# A nanobody at the strands and loops of an S4 domain protein

An arginine stood on one strand of the site, offering both a positive charge and a long side chain to lean against. Around it lay further charged residues, an isoleucine, a leucine and loops with accessible backbone. The target was an RNA-binding S4 domain-containing protein from Terrabacteria group bacterium ANGP1, and the binder was a 117-residue nanobody. All structures and binding effects described here were inferred by computation, and none was measured.

Target sequence: MRLDKFLQLSRLVRRRTLANRLCQAGRVTLNGRPADPAAAVHPGDIVAVSLVTRRLRARVRSIPTGRAGQEDCVDVLEDRAPE

Starting nanobody: QVQLQESGGGLVQAGGSLRLSCAASGSTFGITTMGWYRQAPGKQRELVAVINSRGAAYADSVKGRFTISRDNAKNTVYLQMDSLRPEDTAVYYCNAYISGPPGKDYWGQGTQVTVSS

Structure prediction before any mutation:
Amino acid sequence: MRLDKFLQLSRLVRRRTLANRLCQAGRVTLNGRPADPAAAVHPGDIVAVSLVTRRLRARVRSIPTGRAGQEDCVDVLEDRAPE
Amino acid sequence: QVQLQESGGGLVQAGGSLRLSCAASGSTFGITTMGWYRQAPGKQRELVAVINSRGAAYADSVKGRFTISRDNAKNTVYLQMDSLRPEDTAVYYCNAYISGPPGKDYWGQGTQVTVSS
């Protein structure tokens, strides 16, 4: 699954267009490296998102199988205000 | 069943270095992710570093000072801790994650790291 779609379906990011922009802006890392919106996501991957109000790191549990958003697709490892 | 054996903790002066090790044994097939977490007295357990076959990620507070590495043949993860500070004082826990429906976390017993000023 594409990273931008995963970010939206896992509800780490509300809108897919925002997820795409964050990836292109270097605000998303996959396994410690900035990642393209089209990057493939696998179980066990570490995703980090830098937002204006919040920094998230999550571990991928599963890849969503449908269109329904699934909050159990990730384990949130870190959720902090920016420092 | 996965057992995690940590080692390498101890007392060190600020600016010093320690290397933590954690060996996984038992049913280790399917471990996708290993990592280190820490808990200081009166605080919640927090992420330090995680590693998988595709890369590693660090908490901002340790980035540039700590390095996680893994020997996949031995199912062993290491944490090299350089430029240690008193605020790094905590019990450090090894973690192993097995993906699946559902995924499972396994934890070590913890090793104490104490950094004196």

Numbering runs sequentially along each chain, without an antibody scheme. At the start, the nanobody's three binding loops, CDR1 to CDR3, all reached the site. Its T33, Y97 and D105 met that arginine, target R59, while CDR2 lay along target N31, G44, D45 and I46. Every substitution was in the nanobody, and each mutant was compared with the current lead, initially the starting design.

## 1. N52F+G55Q

N52F+G55Q came out far behind in the prediction. In CDR2, N52 had hydrogen-bonded to target N31 and the backbone of G44, while G55 only grazed N31. Phenylalanine cannot form such side-chain bonds, and both replacements added bulk. The mutant could not be placed reliably, so either change may have been responsible.

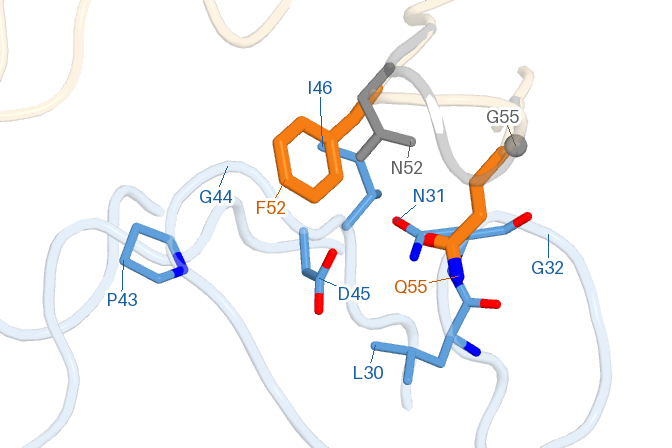
N52F+G55Q is laid onto the earlier pose near target N31, G44 and I46, with old side chains gray, new ones orange and target residues blue. The close-ups each come from a single predicted structure, whose polar contacts are dashed; only those that persist from model to model count as bonds in the text.

## 2. Y58W+I98S

Y58W+I98S was a better predicted binder and became the current lead. Position 58 in CDR2 kept its backbone hydrogen bond to target R57, and position 98 in CDR3 had no lasting target contact before or after. The pose shifted, however. Framework Y37 gained a hydrogen bond and packing with target D75, and T33 moved its packing from target R59 to G44. The nanobody's R54 lost its bonds to target P43 and D45. The benefit may have come from this reseating.

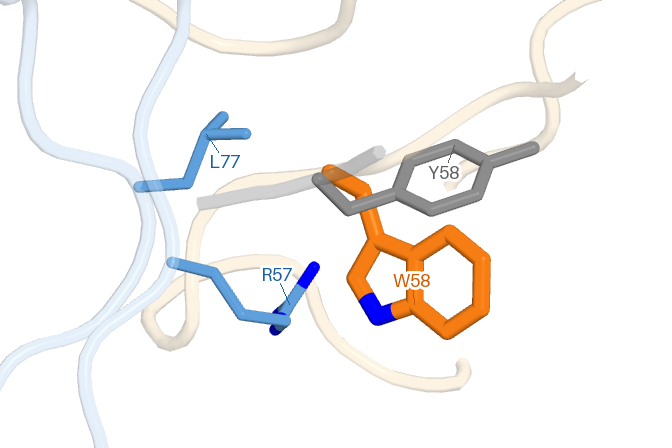
Y58W is shown beside target R57 and L77, with the old binder laid onto the new pose.

## 3. T33L+R54K

The prediction put T33L+R54K far behind the lead. T33 in CDR1 had rested against target G44 and hydrogen-bonded to its backbone, and R54 in CDR2 had leaned on target N31. Lysine preserved the charge, whereas leucine removed a hydroxyl and added bulk. That made T33L the likelier cause, although no dependable pose emerged to test the idea.

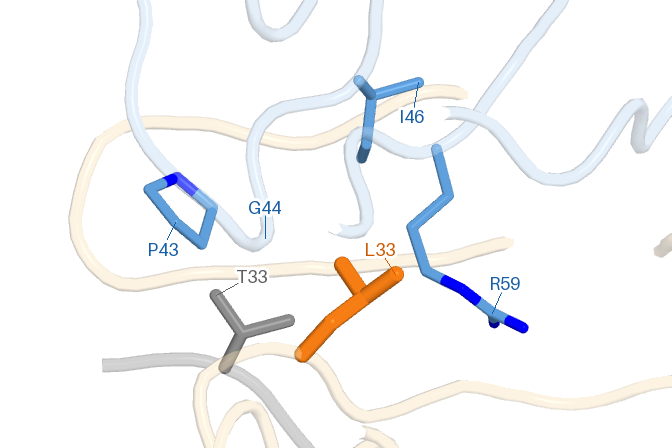
T33L is shown with target P43, G44, I46 and R59.

## 4. R54S+Y97D

R54S+Y97D was a much poorer predicted binder. Serine still touched target N31. In CDR3, aspartate exchanged the tyrosine's contact with target P43 for a hydrogen bond to the G44 backbone and a salt bridge with R59. Nanobody Y37 also bonded to R59, but D105 lost its salt bridge there. The new ion pair thus replaced an existing one, perhaps at the cost of stripping water from another charged group.

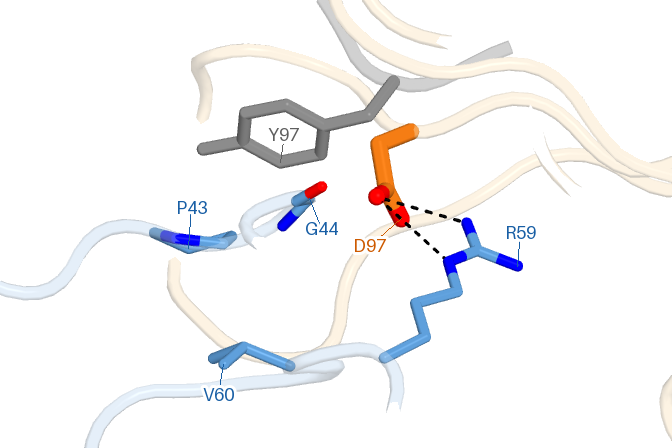
Y97D is shown among target P43, G44, R59 and V60.

## 5. N52S+G55T

N52S+G55T fell far behind in the prediction, and its position on the target was uncertain. Serine is polar but shorter than asparagine, and may have been unable to span target N31 and G44. Threonine meanwhile put a branched side chain where G55 had just brushed target I46. The two effects could not be separated.

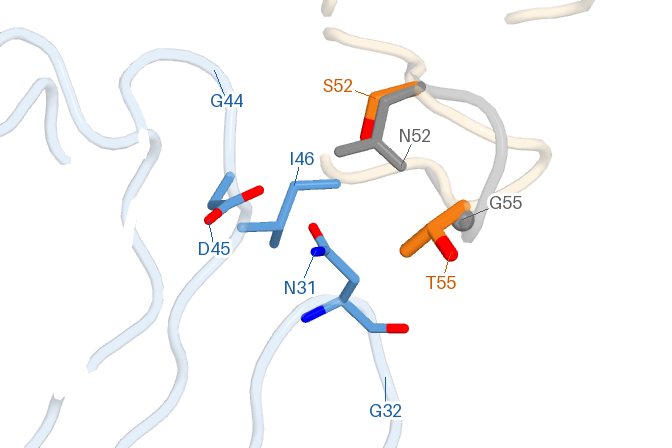
N52S+G55T is laid onto the earlier pose near target N31, G44 and I46.

## 6. F29D+W58D+Y97L

F29D+W58D+Y97L came out ahead in the prediction and took over as the current lead. Position 29 in CDR1 had no steady hold on the target in either form. D58 retained the backbone bond to target R57, and L97 lay against target P43 as tyrosine had. Nanobody V50 and A59 gained packing with target L77, while L47 lost contact with R59. Added nonpolar contact may have helped, as may negative charge near an arginine-rich surface, but no single substitution could be credited.

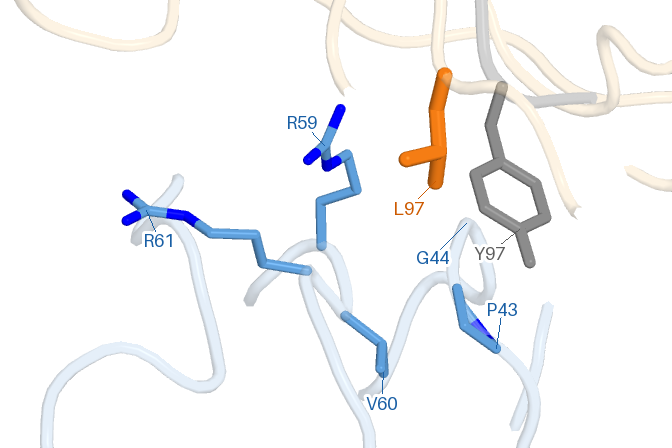
Y97L is shown with target P43, G44, R59 and R61.

## 7. N52Y+D105N

N52Y+D105N gave a far poorer predicted binder with no trustworthy pose. Tyrosine put a large ring in place of the amide that linked target N31 and G44. In CDR3, asparagine removed the charge behind D105's salt bridge with target R59. Either loss could have mattered.

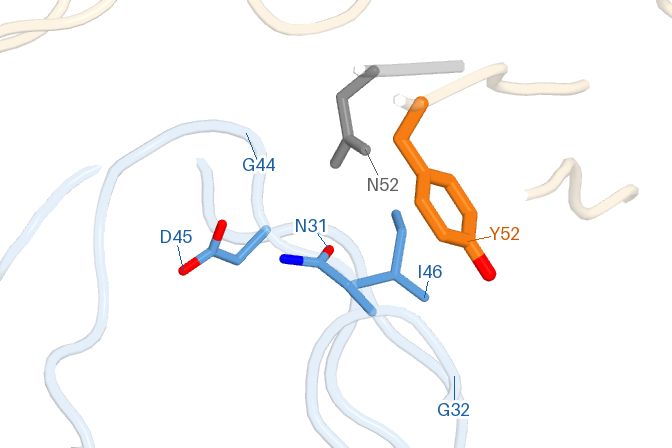
N52Y is shown beside target N31, G44, D45 and I46.

## 8. R54Y+G55I

With R54Y+G55I, the prediction moved ahead, and this mutant became the current lead. Y54 kept the contact with target N31 but gave up a salt bridge to D45 that R54 had regained. Where glycine had scarcely reached target I46, I55 nestled against N31, G32 and I46. Nanobody A57 lost its packing with I46, and Y37 gained a hydrogen bond to target R59. Isoleucine plausibly covered an underused surface, though tyrosine may have shared in the benefit.

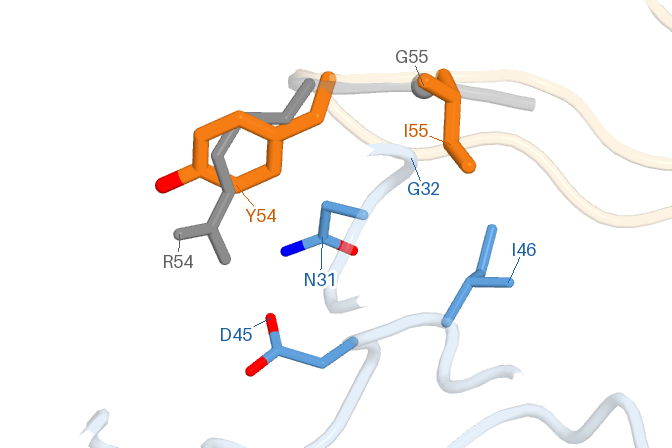
G55I and R54Y are shown against target N31, G32, D45 and I46.

## 9. T33S+Y54R+L97H

T33S+Y54R+L97H was a poorer predicted binder. S33 still touched target G44, but its hydrogen bond switched from that backbone to target R59. R54 and H97 kept the contacts with target N31 and P43, respectively. Nanobody L47 gained packing with R59, while D105 lost its salt bridge. Threonine's methyl group may have helped aim the hydroxyl at G44, although the other substitutions clouded that reading.

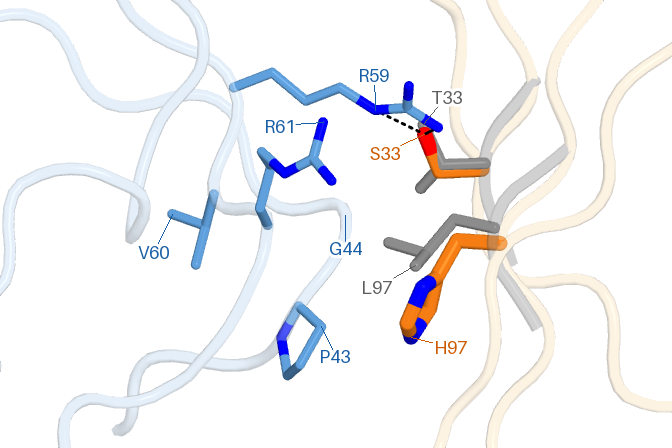
T33S and L97H are shown near target P43, G44 and R59.

## 10. N52W+D58V+N95I

The prediction for N52W+D58V+N95I lay far behind the lead and offered no reliable complex. Tryptophan was probably too large to reproduce N52's bonds to target N31 and G44. Isoleucine removed the amide through which N95, in CDR3, had bonded to target R59. Valine could in principle have kept position 58's backbone bond to target R57, but it removed a negative charge.

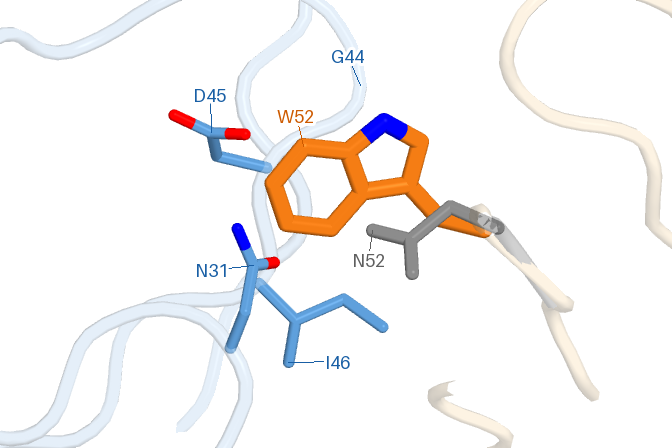
N52W is laid onto the earlier pose beside target N31, G44, D45 and I46.

## 11. A57N+D58A+N95D

A57N+D58A+N95D came out far behind in the prediction. N57 turned the CDR2 alanine's glancing contacts into packing with target I46 and L77 and a hydrogen bond to target R57. A58 kept its backbone bond, and D95 replaced a hydrogen bond to target R59 with salt bridges to R59 and R61. Nanobody Y37 and L47 gained contacts too. Yet T33 left the target's G44 backbone for R59, and D105 lost its salt bridge. The additions apparently did not repay the disturbance.

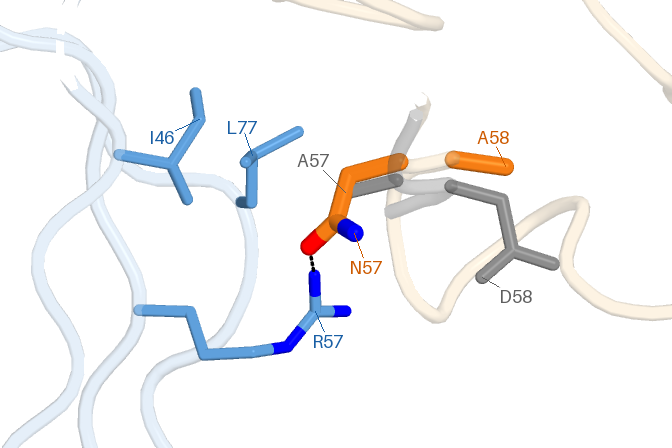
A57N+D58A is shown with target I46, R57 and L77.

## 12. I55E+L97F+G103V

I55E+L97F+G103V trailed the lead in the prediction. E55 still lay against target N31 and I46, and traded packing with G32 for a hydrogen bond to its backbone. F97 kept the contact with target P43, and position 103 in CDR3 remained without a stable partner. D58 lost its backbone bond to target R57. That loss may have contributed, as may a carboxylate placed against nonpolar I46.

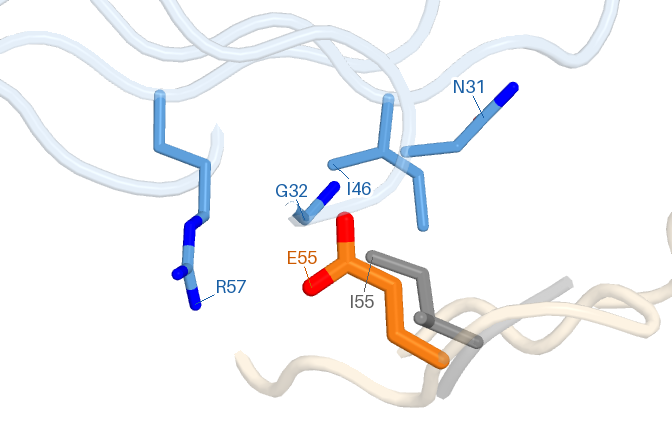
I55E is shown among target N31, G32, I46 and R57.

## 13. T33N+A59I

T33N+A59I made a poorer predicted binder. N33 touched target G44 without threonine's hydrogen bond, and I59 in CDR2 rested on target L77 as alanine had. Framework D60 lost its backbone-to-backbone bond with L77, possibly displaced by its larger neighbour, and D105 lost its salt bridge with target R59. New contacts with target R57, R59 and R61, and relief of a like-charge approach between nanobody K63 and target R80, seemingly did not compensate.

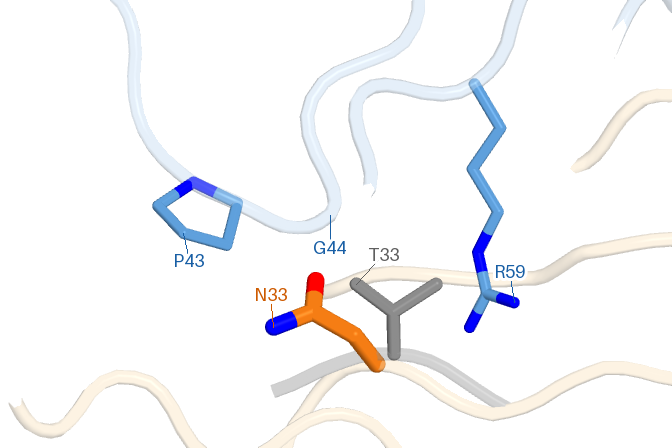
T33N is shown beside target P43, G44 and R59.

## 14. A59T+L97F

Predicted binding was much poorer for A59T+L97F. Position 59 moved from target L77 to E78, and position 97 left target P43 for G44, R59 and R61. Nanobody G103 and D105 gained bonds to R61, but D105 also approached the like-charged target D75. Y37 lost its hydrogen bonds to target R59 and D75, and T33 its packing with G44. Since F97 had stayed on P43 in mutant 12, the ring alone did not seem to force this rearrangement.

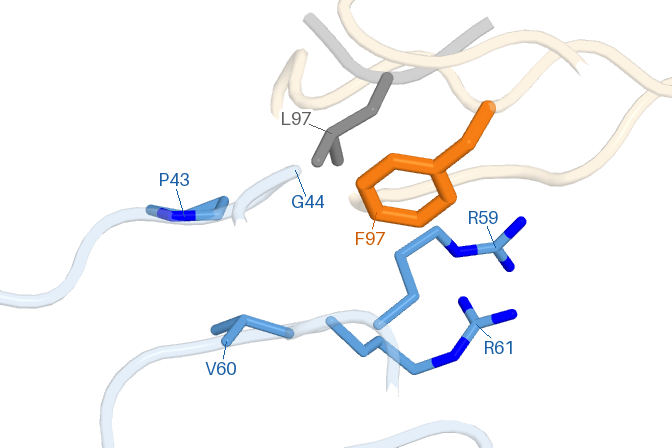
L97F is shown with target P43, G44, R59 and R61.

## 15. Y54R+D58G

Y54R+D58G finished behind in the prediction. R54 still touched target N31, G58 kept the backbone bond to target R57, and nanobody D105 added a salt bridge with target R61. These contacts did not explain the decline. Both changes made the binder more positive near an arginine-rich site, and glycine may have loosened CDR2.

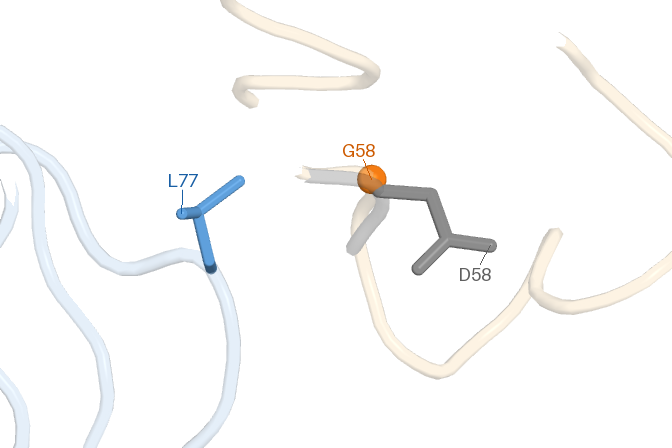
D58G is shown near target L77.

## 16. N52S+D105E

N52S+D105E was a far poorer predicted binder and adopted a different pose. Serine lost asparagine's hydrogen bonds to target N31 and G44, merely skimming G44. The longer E105 left target R59 to pair with R57 and lie against L77. Though both substitutions were chemically conservative, the interface appeared sensitive to side-chain length.

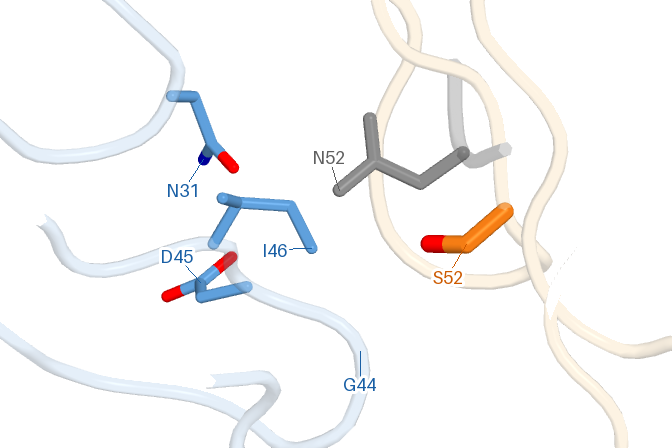
N52S is shown with target N31, G44, D45 and I46.

## What the target wants from a binder

The best design was mutant 8, which also inherited the changes of mutants 2 and 6. It differed from the start by F29D+R54Y+G55I+Y58D+Y97L+I98S and was a far better predicted binder, with a confidently modelled interface.

Final nanobody: QVQLQESGGGLVQAGGSLRLSCAASGSTDGITTMGWYRQAPGKQRELVAVINSYIAADADSVKGRFTISRDNAKNTVYLQMDSLRPEDTAVYYCNALSSGPPGKDYWGQGTQVTVSS

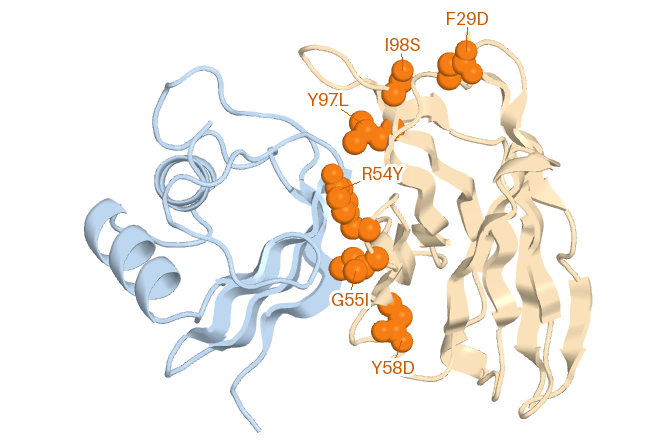
The final complex is shown with the target pale blue, the binder pale orange and side chains that differ from the start as orange spheres.

The predictions favored compact polar side chains facing the target's loops: N52 to link N31 with the G44 backbone, and T33 to bond to G44. Every mutant that replaced either fell behind, though always with other substitutions present. Around target R59, they favored the nanobody's Y37, N95 and D105, with Y37 also reaching target D75.

Nonpolar side chains covered the remaining surface: I55 and V50 on target I46, L47, V50 and a small A59 on target L77, and L97 on target P43. Y54 lay against target N31. Position 58 bonded to target R57 through its backbone, with aspartate in the favored design, and framework D60 engaged the backbone of target L77 and the charge of R80.

The predictions argued against resizing position 52, returning arginine to 54, putting a charge at 55 or enlarging 59, although none of these was tested alone. They also disfavored new acids at 95 or 97, whose salt bridges to target R59 came with the loss of the one from D105.